The binder covers a largely helical surface of a winged helix DNA-binding domain-containing protein from Micrococcales, where exposed leucines lie beside an arginine and a short loop. All structures and outcomes here are computed from models of the interface, not measured.

The target: MNDDGFDPVIHPLARLRICALLDPVHHEAFATVRGLLGFTDSTLSKHIRVLIDAGYLEPTNAGRSGRRPVTLAMTRAGRESFHRHIEALNQLAGTPKETNP

The starting binder, a nanobody: EVQLVESGGGLVQPGGSLRLSCAASGSIFNIFAQAWYRQAPGKGRELVAGINIQGTPVYADSVKGRFTISRDNAKNTLYLQMNSLRPEDTAVYYCAFGIDLSGGIYARLYWGQGTLVTVSS

This is the structural model for those sequences.
């Protein structure tokens, strides 16, 4: 239940930033997200697994294509939860409520 | 409110150079990531280059050795020097800043409206 619009999976700053980077693109390379956020491989992998398990990211590339770069993509559910969470954060920060239709 | 404005796009011949700029204005607490993306007609938006919070750059393989990302923290301005341009570099180029807001309580990605780069004879 999103009783106040916050999503506890997305709320931690690391995962919030991951979602922010993935939201506007179809997909992004794991190495790119890691580089833009300054994470280690293990740190990013842990967060990605949490997001995948929540249904917010597509499962990683299947099979033995291990030499191919892993790509990351948000699901529709992930984008919807992320946008709702951002709106809840904006309201907490005291931003004037909706001037948009 | 944060606004990003790109400039420096235009028409250039293959082998030529352009320098893109992206200036951020507004109430900014902390910039944790900065990047240039591009979108060619009929294609998805892709990363070109970025700088993380430690100042370390990252480049797409297709532009390594030809493009250089840099920033001026005093002016909150991001640059992309594009050399040895090719027709496949033709795209709308967007800057994006990851910015912490409200004293670090939350983070958001802001985008510019884009600047067109056309590489054609």
């Amino acid at each position: 239940m999103n009783d106040d619009g916050f999503d506890p999976v997305i709320h931690p700053l690391a995962r919030l930033r991951i979602c922010a980077l993935l939201d506007p693109v179809h997909h992004e390379a794991f190495a790119t997200v890691r580089g833009l956020l300054g994470f280690t491989d293990s740190t990013l992998s842990k967060h990605i697994r949490v997001l995948i398990d929540a249904g917010y990211l597509e499962p990683t590339n299947a099979g033995r294509s291990g030499r191919r770069p892993v790509t990351l993509a948000m699901t529709r559910a992930g984008r919807e939860s992320f946008h709702r969470h951002i709106e809840a954060l904006n309201q907490l920060a005291g931003t004037p409520k909706e001037t948009n239709p | 409110e944060v606004q990003l404005v790109e400039s420096g796009g235009g028409l250039v011949q293959p082998g030529g150079s352009l320098r893109l700029s992206c200036a951020a204005s507004g109430s900014i607490f902390n910039i944790f990531a900065q990047a240039w993306y591009r979108q060619a007609p009929g294609k998805g938006r892709e990363l070109v280059a970025g700088i993380n919070i430690q100042g370390t750059p990252v480049y797409a393989d297709s532009v390594k050795g030809r493009f250089t990302i840099s920033r001026d923290n005093a002016k909150n301005t991001l640059y992309l020097q594009m050399n040895s341009l090719r027709p496949e570099d033709t795209a709308v180029y967007y800057c994006a800043f990851g910015i912490d807001l409200s004293g670090g309580i939350y983070a958001r990605l802001y985008w510019g409206q884009g600047t067109l780069v056309t590489v054609s004879s």

Numbering runs sequentially along each chain, with no antibody scheme. Each candidate edits the parent, the best design so far, which is replaced only where stated. Residues belong to the binder unless called the target's.

## Candidate 1

Ala33 to Leu edits CDR1, while Ala107 to Pro and Leu109 to Met edit CDR3. On the target, Ala33 grazes Leu36, Ala107 rests on Arg17, and Leu109 covers Ala20, Leu21 and Pro24. True or false: this candidate binds less tightly than the parent?

False; it is predicted to bind far more tightly and becomes the parent. Leu33 packs against the target's Leu36 and Pro107 against its Leu13, Leu16 and Arg17, while Met109 keeps only its Ala20. Added nonpolar contact probably helps, though no single edit can take the credit.

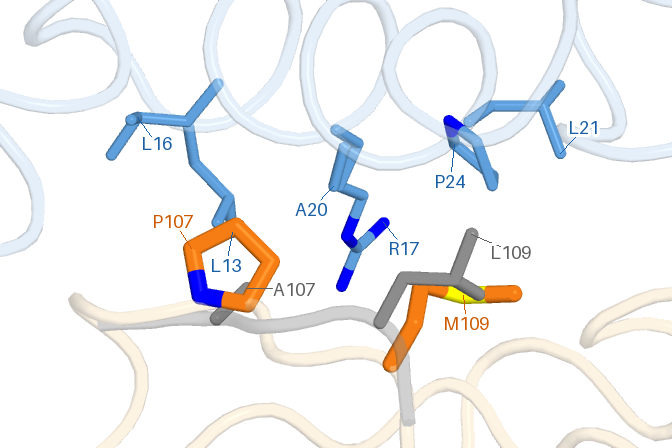
Ala107 to Pro and Leu109 to Met, with old side chains gray, new ones orange, and the target's Leu13, Leu16, Arg17, Ala20, Leu21 and Pro24 blue. Only one of the repeated predictions is pictured each time, with dashes for its possible hydrogen bonds; the text goes by what most predictions agree on, which may be fewer bonds.

## Candidate 2

The edits are Phe32 to Met, Gly104 to Arg and Tyr106 to Phe. Phe32 lies on the target's Arg17 and Leu37, and Gly104 brushes its Leu13. Tyr106 packs against its Ile86, Leu89 and Asn90, hydrogen bonding to the last. Is a colleague right to expect poorer binding?

Yes, predicted binding is far poorer. Met32 keeps only the target's Arg17, Phe106 keeps only its Leu89, and Arg104 skims its Ala93. Reduced packing and the missing hydrogen bond are plausible causes.

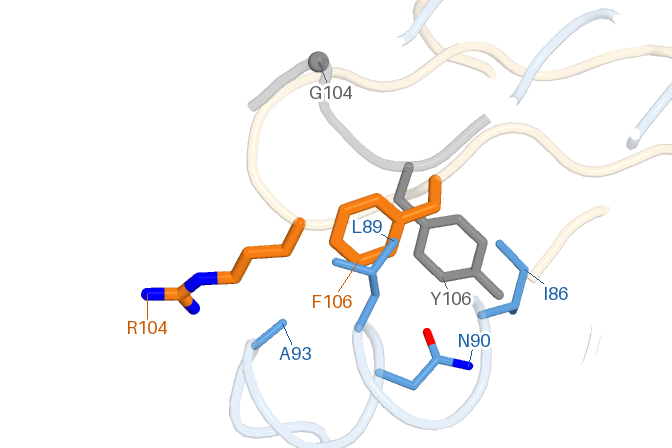
Tyr106 to Phe and Gly104 to Arg, with the target's Ile86, Leu89, Asn90 and Ala93.

## Candidate 3

Asp100 forms a salt bridge with the target's Arg17, while Ser102 and Gly104 graze its Ala93 and Leu13. How would you rate Asp100 to Glu, Ser102 to Glu and Gly104 to Asp?

Very harmful, the prediction says. Glu100 keeps the bridge, Glu102 has no lasting contact, and Asp104 brushes the target's Thr95. Extra negative charge may suit this leucine-rich surface poorly.

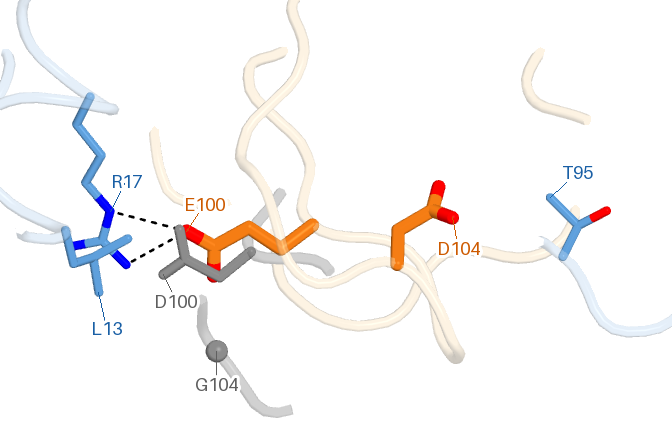
Asp100 to Glu and Gly104 to Asp, with the target's Leu13, Arg17 and Thr95.

## Candidate 4

In CDR3, Gly98 and Leu101 make no lasting contact, and Ile105 skims the target's Leu16 and Leu89. Any binding penalty from Gly98 to His, Leu101 to Pro and Ile105 to Leu?

None; a gain is predicted, and this becomes the parent. Pro101 packs on the target's Leu16 and Leu89, His98 grazes its Ala20, Leu21 and Pro24, and Leu105 brushes its Ala93. Met109 gains the target's Pro24. The new packing may outweigh Tyr106's loss of its hydrogen bond and some of its packing.

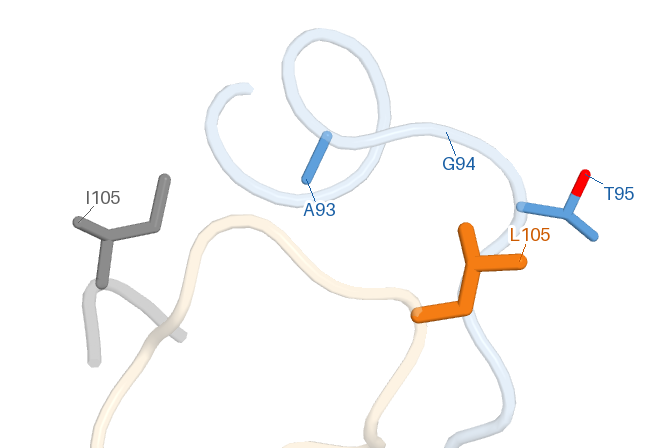
Ile105 to Leu, with the old binder laid onto the new pose, near the target's Ala93, Gly94 and Thr95.

## Candidate 5

Val58 in CDR2 covers the target's Thr32, Gly35 and Leu36, Asp100 meets its Leu13 and Arg17, and Leu105 grazes its Ala93. With Val58 to Phe, Asp100 to Glu and Leu105 to Asn, is binding tighter or looser?

Far looser, as modelled. Glu100 keeps both partners, Phe58 loses the target's Thr32, and Asn105 skims its His11 and Leu16. The ring may fit less well than valine, and Glu100 again accompanies a loss despite an intact bridge.

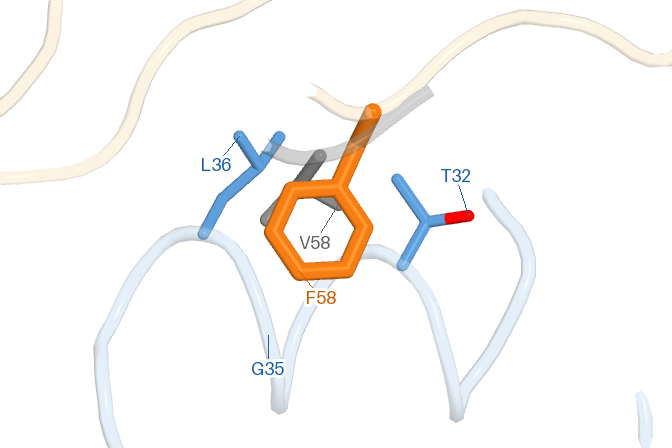
Val58 to Phe, with the target's Thr32, Gly35 and Leu36.

## Candidate 6

Phe32 to Val, Val58 to Leu and Asp100 to Ser alter the residues on the target's Arg17 and Leu37, on its Thr32 to Leu36 patch, and in the salt bridge. True or false: binding weakens?

True; the prediction is far worse, with no reliable placement of the binder. Losing both the ring and the charge beside the target's Arg17 may be responsible.

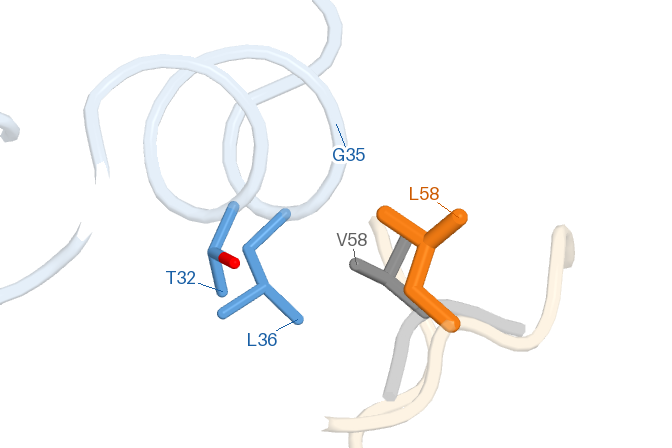
Val58 to Leu, with the target's Thr32, Gly35 and Leu36.

## Candidate 7

Pro101 rests on the target's Leu16 and Leu89, Ser102 is free, and Leu105 brushes its Ala93. A colleague expects poorer binding from Pro101 to Ile, Ser102 to Gly and Leu105 to Ile. Do you agree?

No, predicted binding is comparable, and the parent stays. Both isoleucines only graze the target and Gly102 is free. Tyr106 regains the target's Leu89 and Asn90, and His98 settles on its Leu21, perhaps compensating.

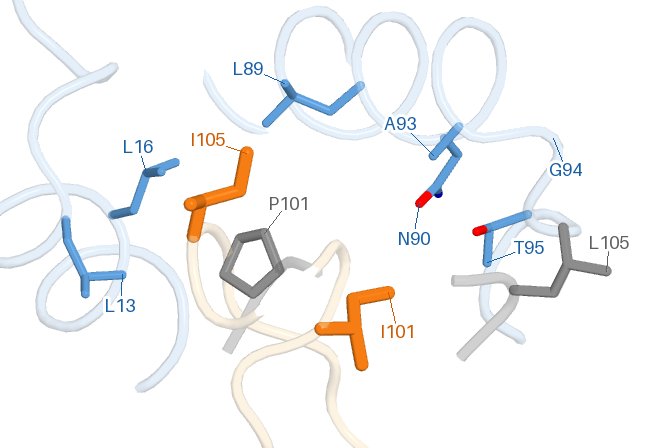
Pro101 to Ile and Leu105 to Ile, with target residues including Leu13, Leu16, Leu89 and Asn90.

## Candidate 8

Phe32 packs on the target's Arg17 and Leu37, Ser102 has no partner, and Leu105 skims its Ala93. How do Phe32 to Met, Ser102 to Asn and Leu105 to Val rate?

Very harmful, by prediction. Met32 merely brushes the target's Arg17, and the other two make no lasting contact. A flexible chain probably cannot replace the ring's broad face.

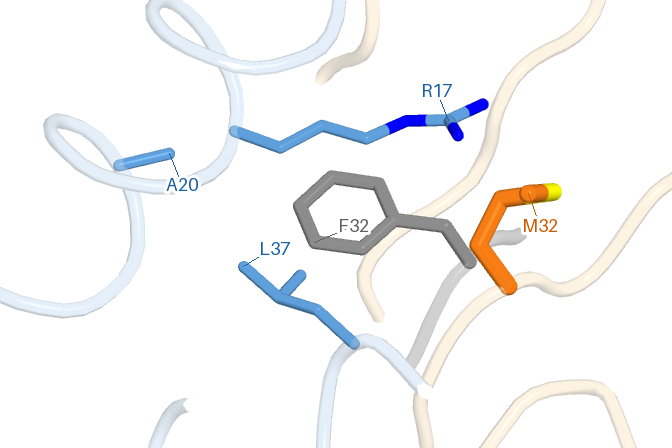
Phe32 to Met, with the target's Arg17, Ala20 and Leu37.

## Candidate 9

Leu33 and Asn52 (CDR2) both touch the target's Leu36, Asn52 hydrogen bonds to its Gly35 backbone, and Met109 lies on its Pro24. Any penalty from Leu33 to Tyr, Asn52 to Met and Met109 to Ala?

Yes, a large predicted penalty. The binder shifts, with Tyr33 on the target's Leu21 and Leu36, Met52 on its Leu36, and Ala109 out of contact. Methionine's side chain cannot supply the backbone hydrogen bond, which likely contributes.

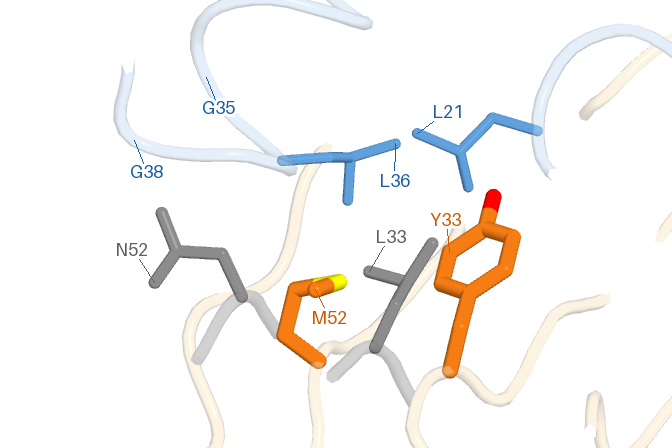
Asn52 to Met and Leu33 to Tyr, with the target's Leu21, Gly35, Leu36 and Gly38.

## Candidate 10

Phe32 covers the target's Arg17 and Leu37, while Gly50 (CDR2) and Leu105 graze its Leu36 and Ala93. Do Phe32 to Leu, Gly50 to Tyr and Leu105 to Val tighten or loosen binding?

They are predicted to loosen it greatly, and no dependable pose emerges. Glycine may leave room for the target's Leu36 that tyrosine takes away.

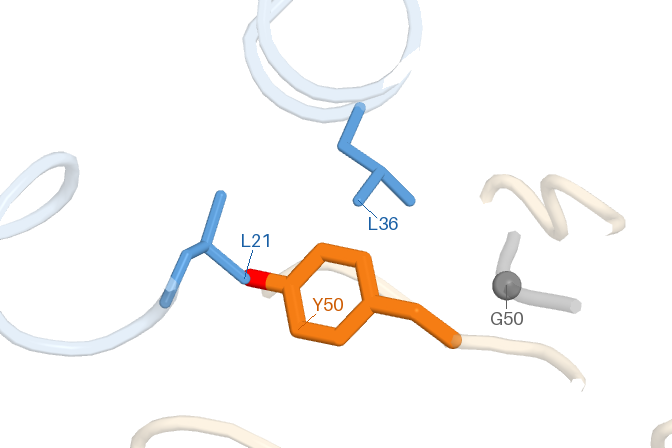
Gly50 to Tyr, with the target's Leu21 and Leu36.

## Candidate 11

Phe32 to Leu comes with Pro107 to Gln and Arg108 to Ala. On the target, Phe32 touches Arg17 and Leu37, Pro107 now touches Lys97, and Arg108 touches Ile86. True or false: the candidate binds less tightly?

True, and the computed loss is large. Leu32 keeps only the target's Arg17, Gln107 skims its Ile86, and Ala108 loses contact. Thinner packing in both loops is the likely cost.

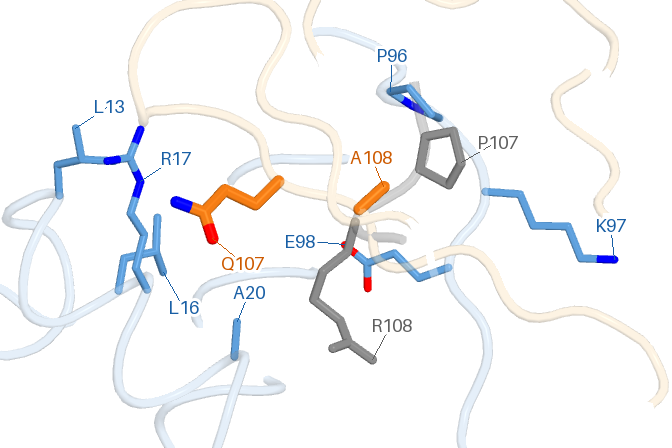
Arg108 to Ala and Pro107 to Gln, with target residues including Leu16, Arg17 and Lys97.

## Candidate 12

Gly103 is free, Leu105 brushes the target's Ala93, and Arg108 lies on its Ile86. Would Gly103 to Val, Leu105 to Met and Arg108 to Lys bind more poorly, as a colleague suspects?

No, modelled binding is about equal, and the parent stays. None of the new side chains holds a steady contact, so the lost packing appears to matter little here.

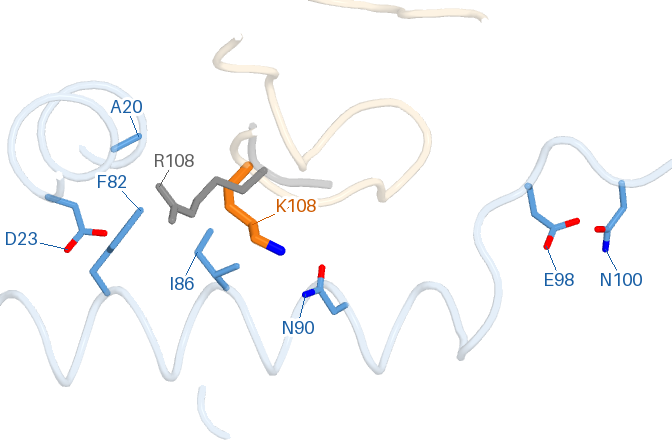
Arg108 to Lys, with target residues including Asp23, Phe82 and Ile86.

## Candidate 13

Gln34 (CDR1), Pro57 (CDR2) and Ser102 (CDR3) all lack steady target contacts. How would you rate Gln34 to Lys, Pro57 to Ala and Ser102 to Gly?

Beneficial, the model predicts, and this becomes the parent. The new residues also lack contacts, so any effect is presumably indirect. Asn52 now hydrogen bonds to the target's Leu36 backbone, and His98 and Leu105 pack on its Leu21 and Asn90.

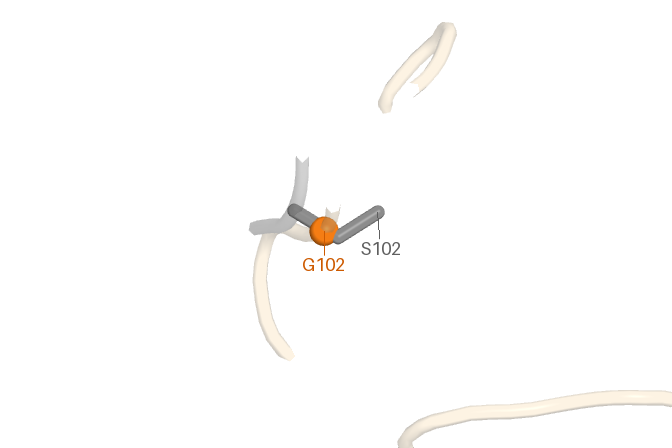
Ser102 to Gly, with no target residue close enough to draw.

## Candidate 14

On the target, Phe32 touches Arg17 and Leu37, Leu33 touches Leu36, and Asp100 touches Leu13 and bridges to Arg17. Any penalty from Phe32 to Val, Leu33 to Pro and Asp100 to Asn?

Yes, a large one is predicted, with no trustworthy pose. Asparagine lacks the charge, valine lacks the ring, and proline may distort CDR1.

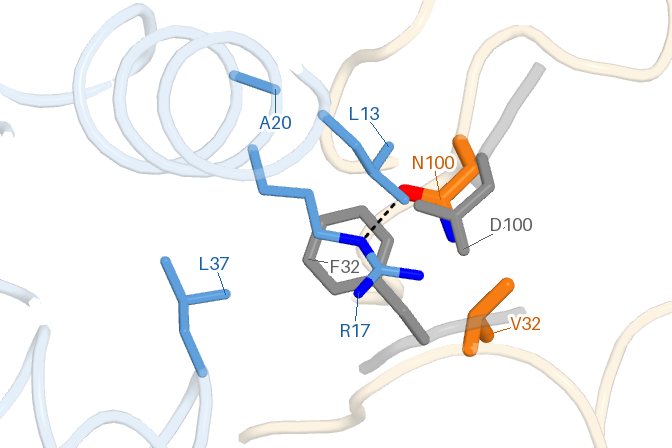
Asp100 to Asn and Phe32 to Val, with the target's Leu13, Arg17, Ala20 and Leu37.

## Candidate 15

Leu33 and Val58 share the target's Leu36, Val58 also covers its Thr32 and Gly35, and Asp100 pairs with its Arg17. Is binding tighter or looser after Leu33 to Val, Val58 to Phe and Asp100 to Leu?

Far looser, in the prediction. Val33 reaches the target's Leu21 and Leu36, but Phe58 misses its Thr32, and Leu100 touches its Arg17 without a charge. Losing the salt bridge and Asn52's hydrogen bond probably hurts.

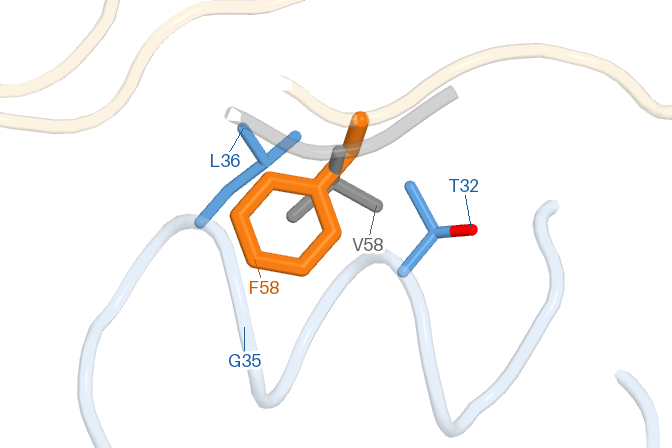
Val58 to Phe, beside the target's Thr32, Gly35 and Leu36.

## Candidate 16

Gly50 skims the target's Leu36 and Leu105 rests on its Asn90. Tyr106 covers its Leu16, Ile86 and Leu89, with a backbone hydrogen bond to its Asn90. True or false: Gly50 to Lys, Leu105 to Ile and Tyr106 to His weaken binding?

True; predicted binding falls sharply and the pose is uncertain. Lysine may crowd position 50, and histidine offers less nonpolar surface than tyrosine.

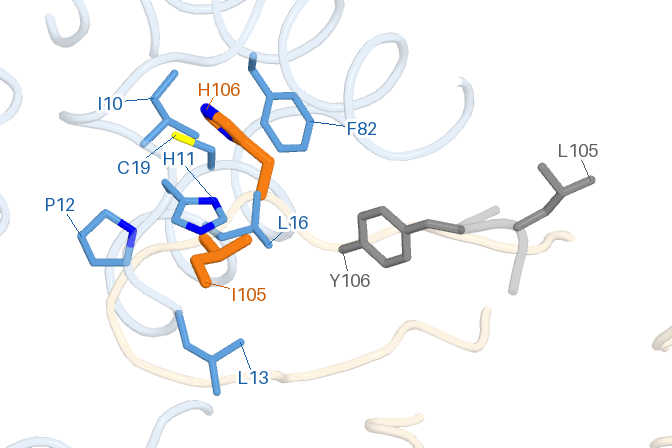
Leu105 to Ile and Tyr106 to His, laid onto the parent's pose, with target residues including Leu13, Leu16 and Phe82.

## Candidate 17

Phe32 lies on the target's Arg17 and Leu37, Gly50 near its Leu36, and Leu105 on its Asn90. A colleague thinks Phe32 to Leu, Gly50 to Phe and Leu105 to Val will bind more poorly. Is that so?

Yes, far more poorly by prediction, without a reliable pose. The likeness to candidate 10 suggests that tyrosine's hydroxyl is not the obstacle there.

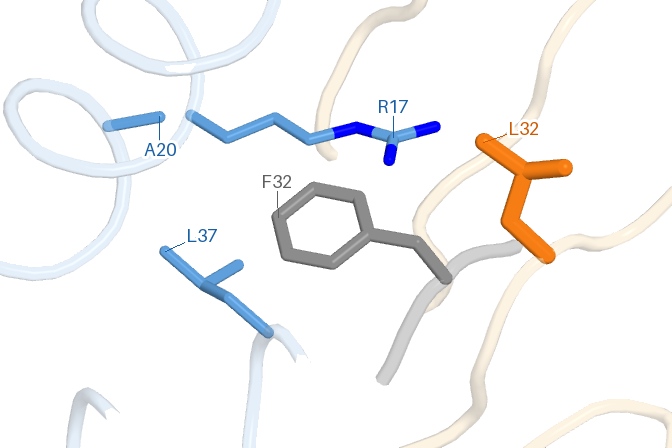
Phe32 to Leu, with the target's Arg17, Ala20 and Leu37.

## Candidate 18

Around the target's Leu36, Leu33 packs, Gly50 grazes, and Asn52 hydrogen bonds to the backbone. How do Leu33 to Tyr, Gly50 to Tyr and Asn52 to Phe rate?

Very harmful, as computed, and the binder finds no convincing placement. Three rings probably overfill this space.

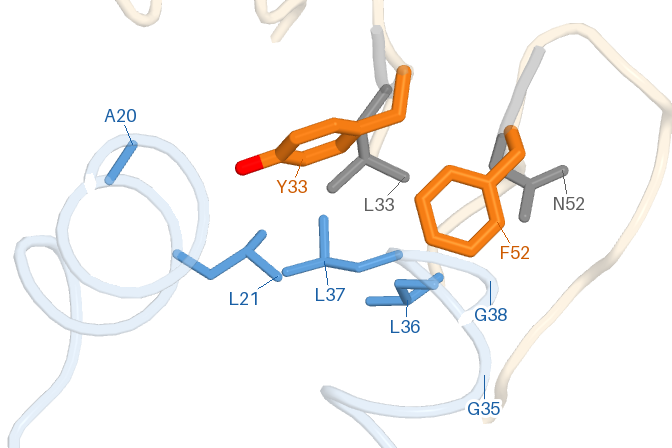
Asn52 to Phe and Leu33 to Tyr, laid onto the parent's pose, with target residues including Leu21, Gly35 and Leu36.

## Candidate 19

Asn52 bonds to the target's Leu36 backbone, Pro101 rests on its Leu16, and Tyr106 meets its Leu16, Ile86, Leu89 and Asn90. Any penalty from Asn52 to Glu, Pro101 to Leu and Tyr106 to Trp?

Yes, a large predicted penalty. The binder shifts, Leu101 moves to the target's Thr95, and Trp106 packs broadly and hydrogen bonds to its Asn90. That apparently cannot offset the lost backbone bonds from Asn52 and from Arg45, which held the target's Pro24.

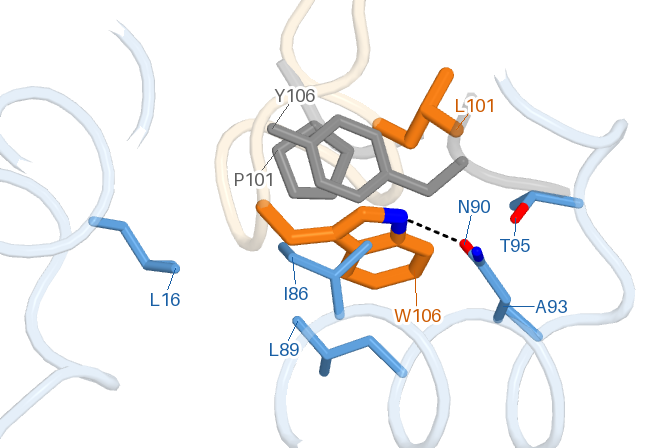
Tyr106 to Trp and Pro101 to Leu, with the old binder laid onto the new pose, near the target's Leu16, Ile86, Leu89, Asn90, Ala93 and Thr95.

## What this target wants

The best design is candidate 13, which also carries the edits of candidates 1 and 4. It has a confidently modelled interface and is predicted to bind far better than the start.

Its sequence: EVQLVESGGGLVQPGGSLRLSCAASGSIFNIFLKAWYRQAPGKGRELVAGINIQGTAVYADSVKGRFTISRDNAKNTLYLQMNSLRPEDTAVYYCAFHIDPGGGLYPRMYWGQGTLVTVSS

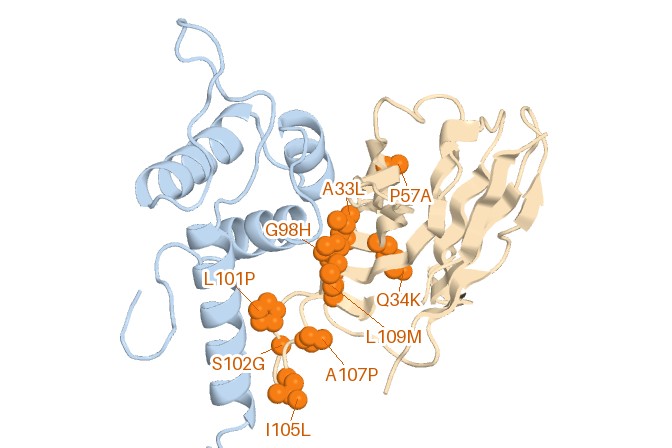
The final complex, target pale blue and binder pale orange, with side chains that differ from the start as orange spheres.

Because edits come in groups, each preference is an inference. The predictions favor an aromatic Phe32 and a short, acidic Asp100 at the target's Arg17. Around its Leu36, they favor aliphatic Leu33 and Val58, a tiny Gly50, and Asn52 for the backbone hydrogen bond. Tyr106 suits the nonpolar patch formed by the target's Leu16, Ile86 and Leu89.

In support, Tyr37, Arg45, Met109 and Trp111 surround the target's Pro24. Arg108 bridges to its Asp23, although lysine is tolerated in an earlier parent. Positions 101 to 103 and 105 also accept some variation.

The predictions argue against removing the ring at 32, lengthening or neutralizing Asp100, adding bulk at 50 or 58, replacing Asn52 or Tyr106, and loading the tip of CDR3 with acids.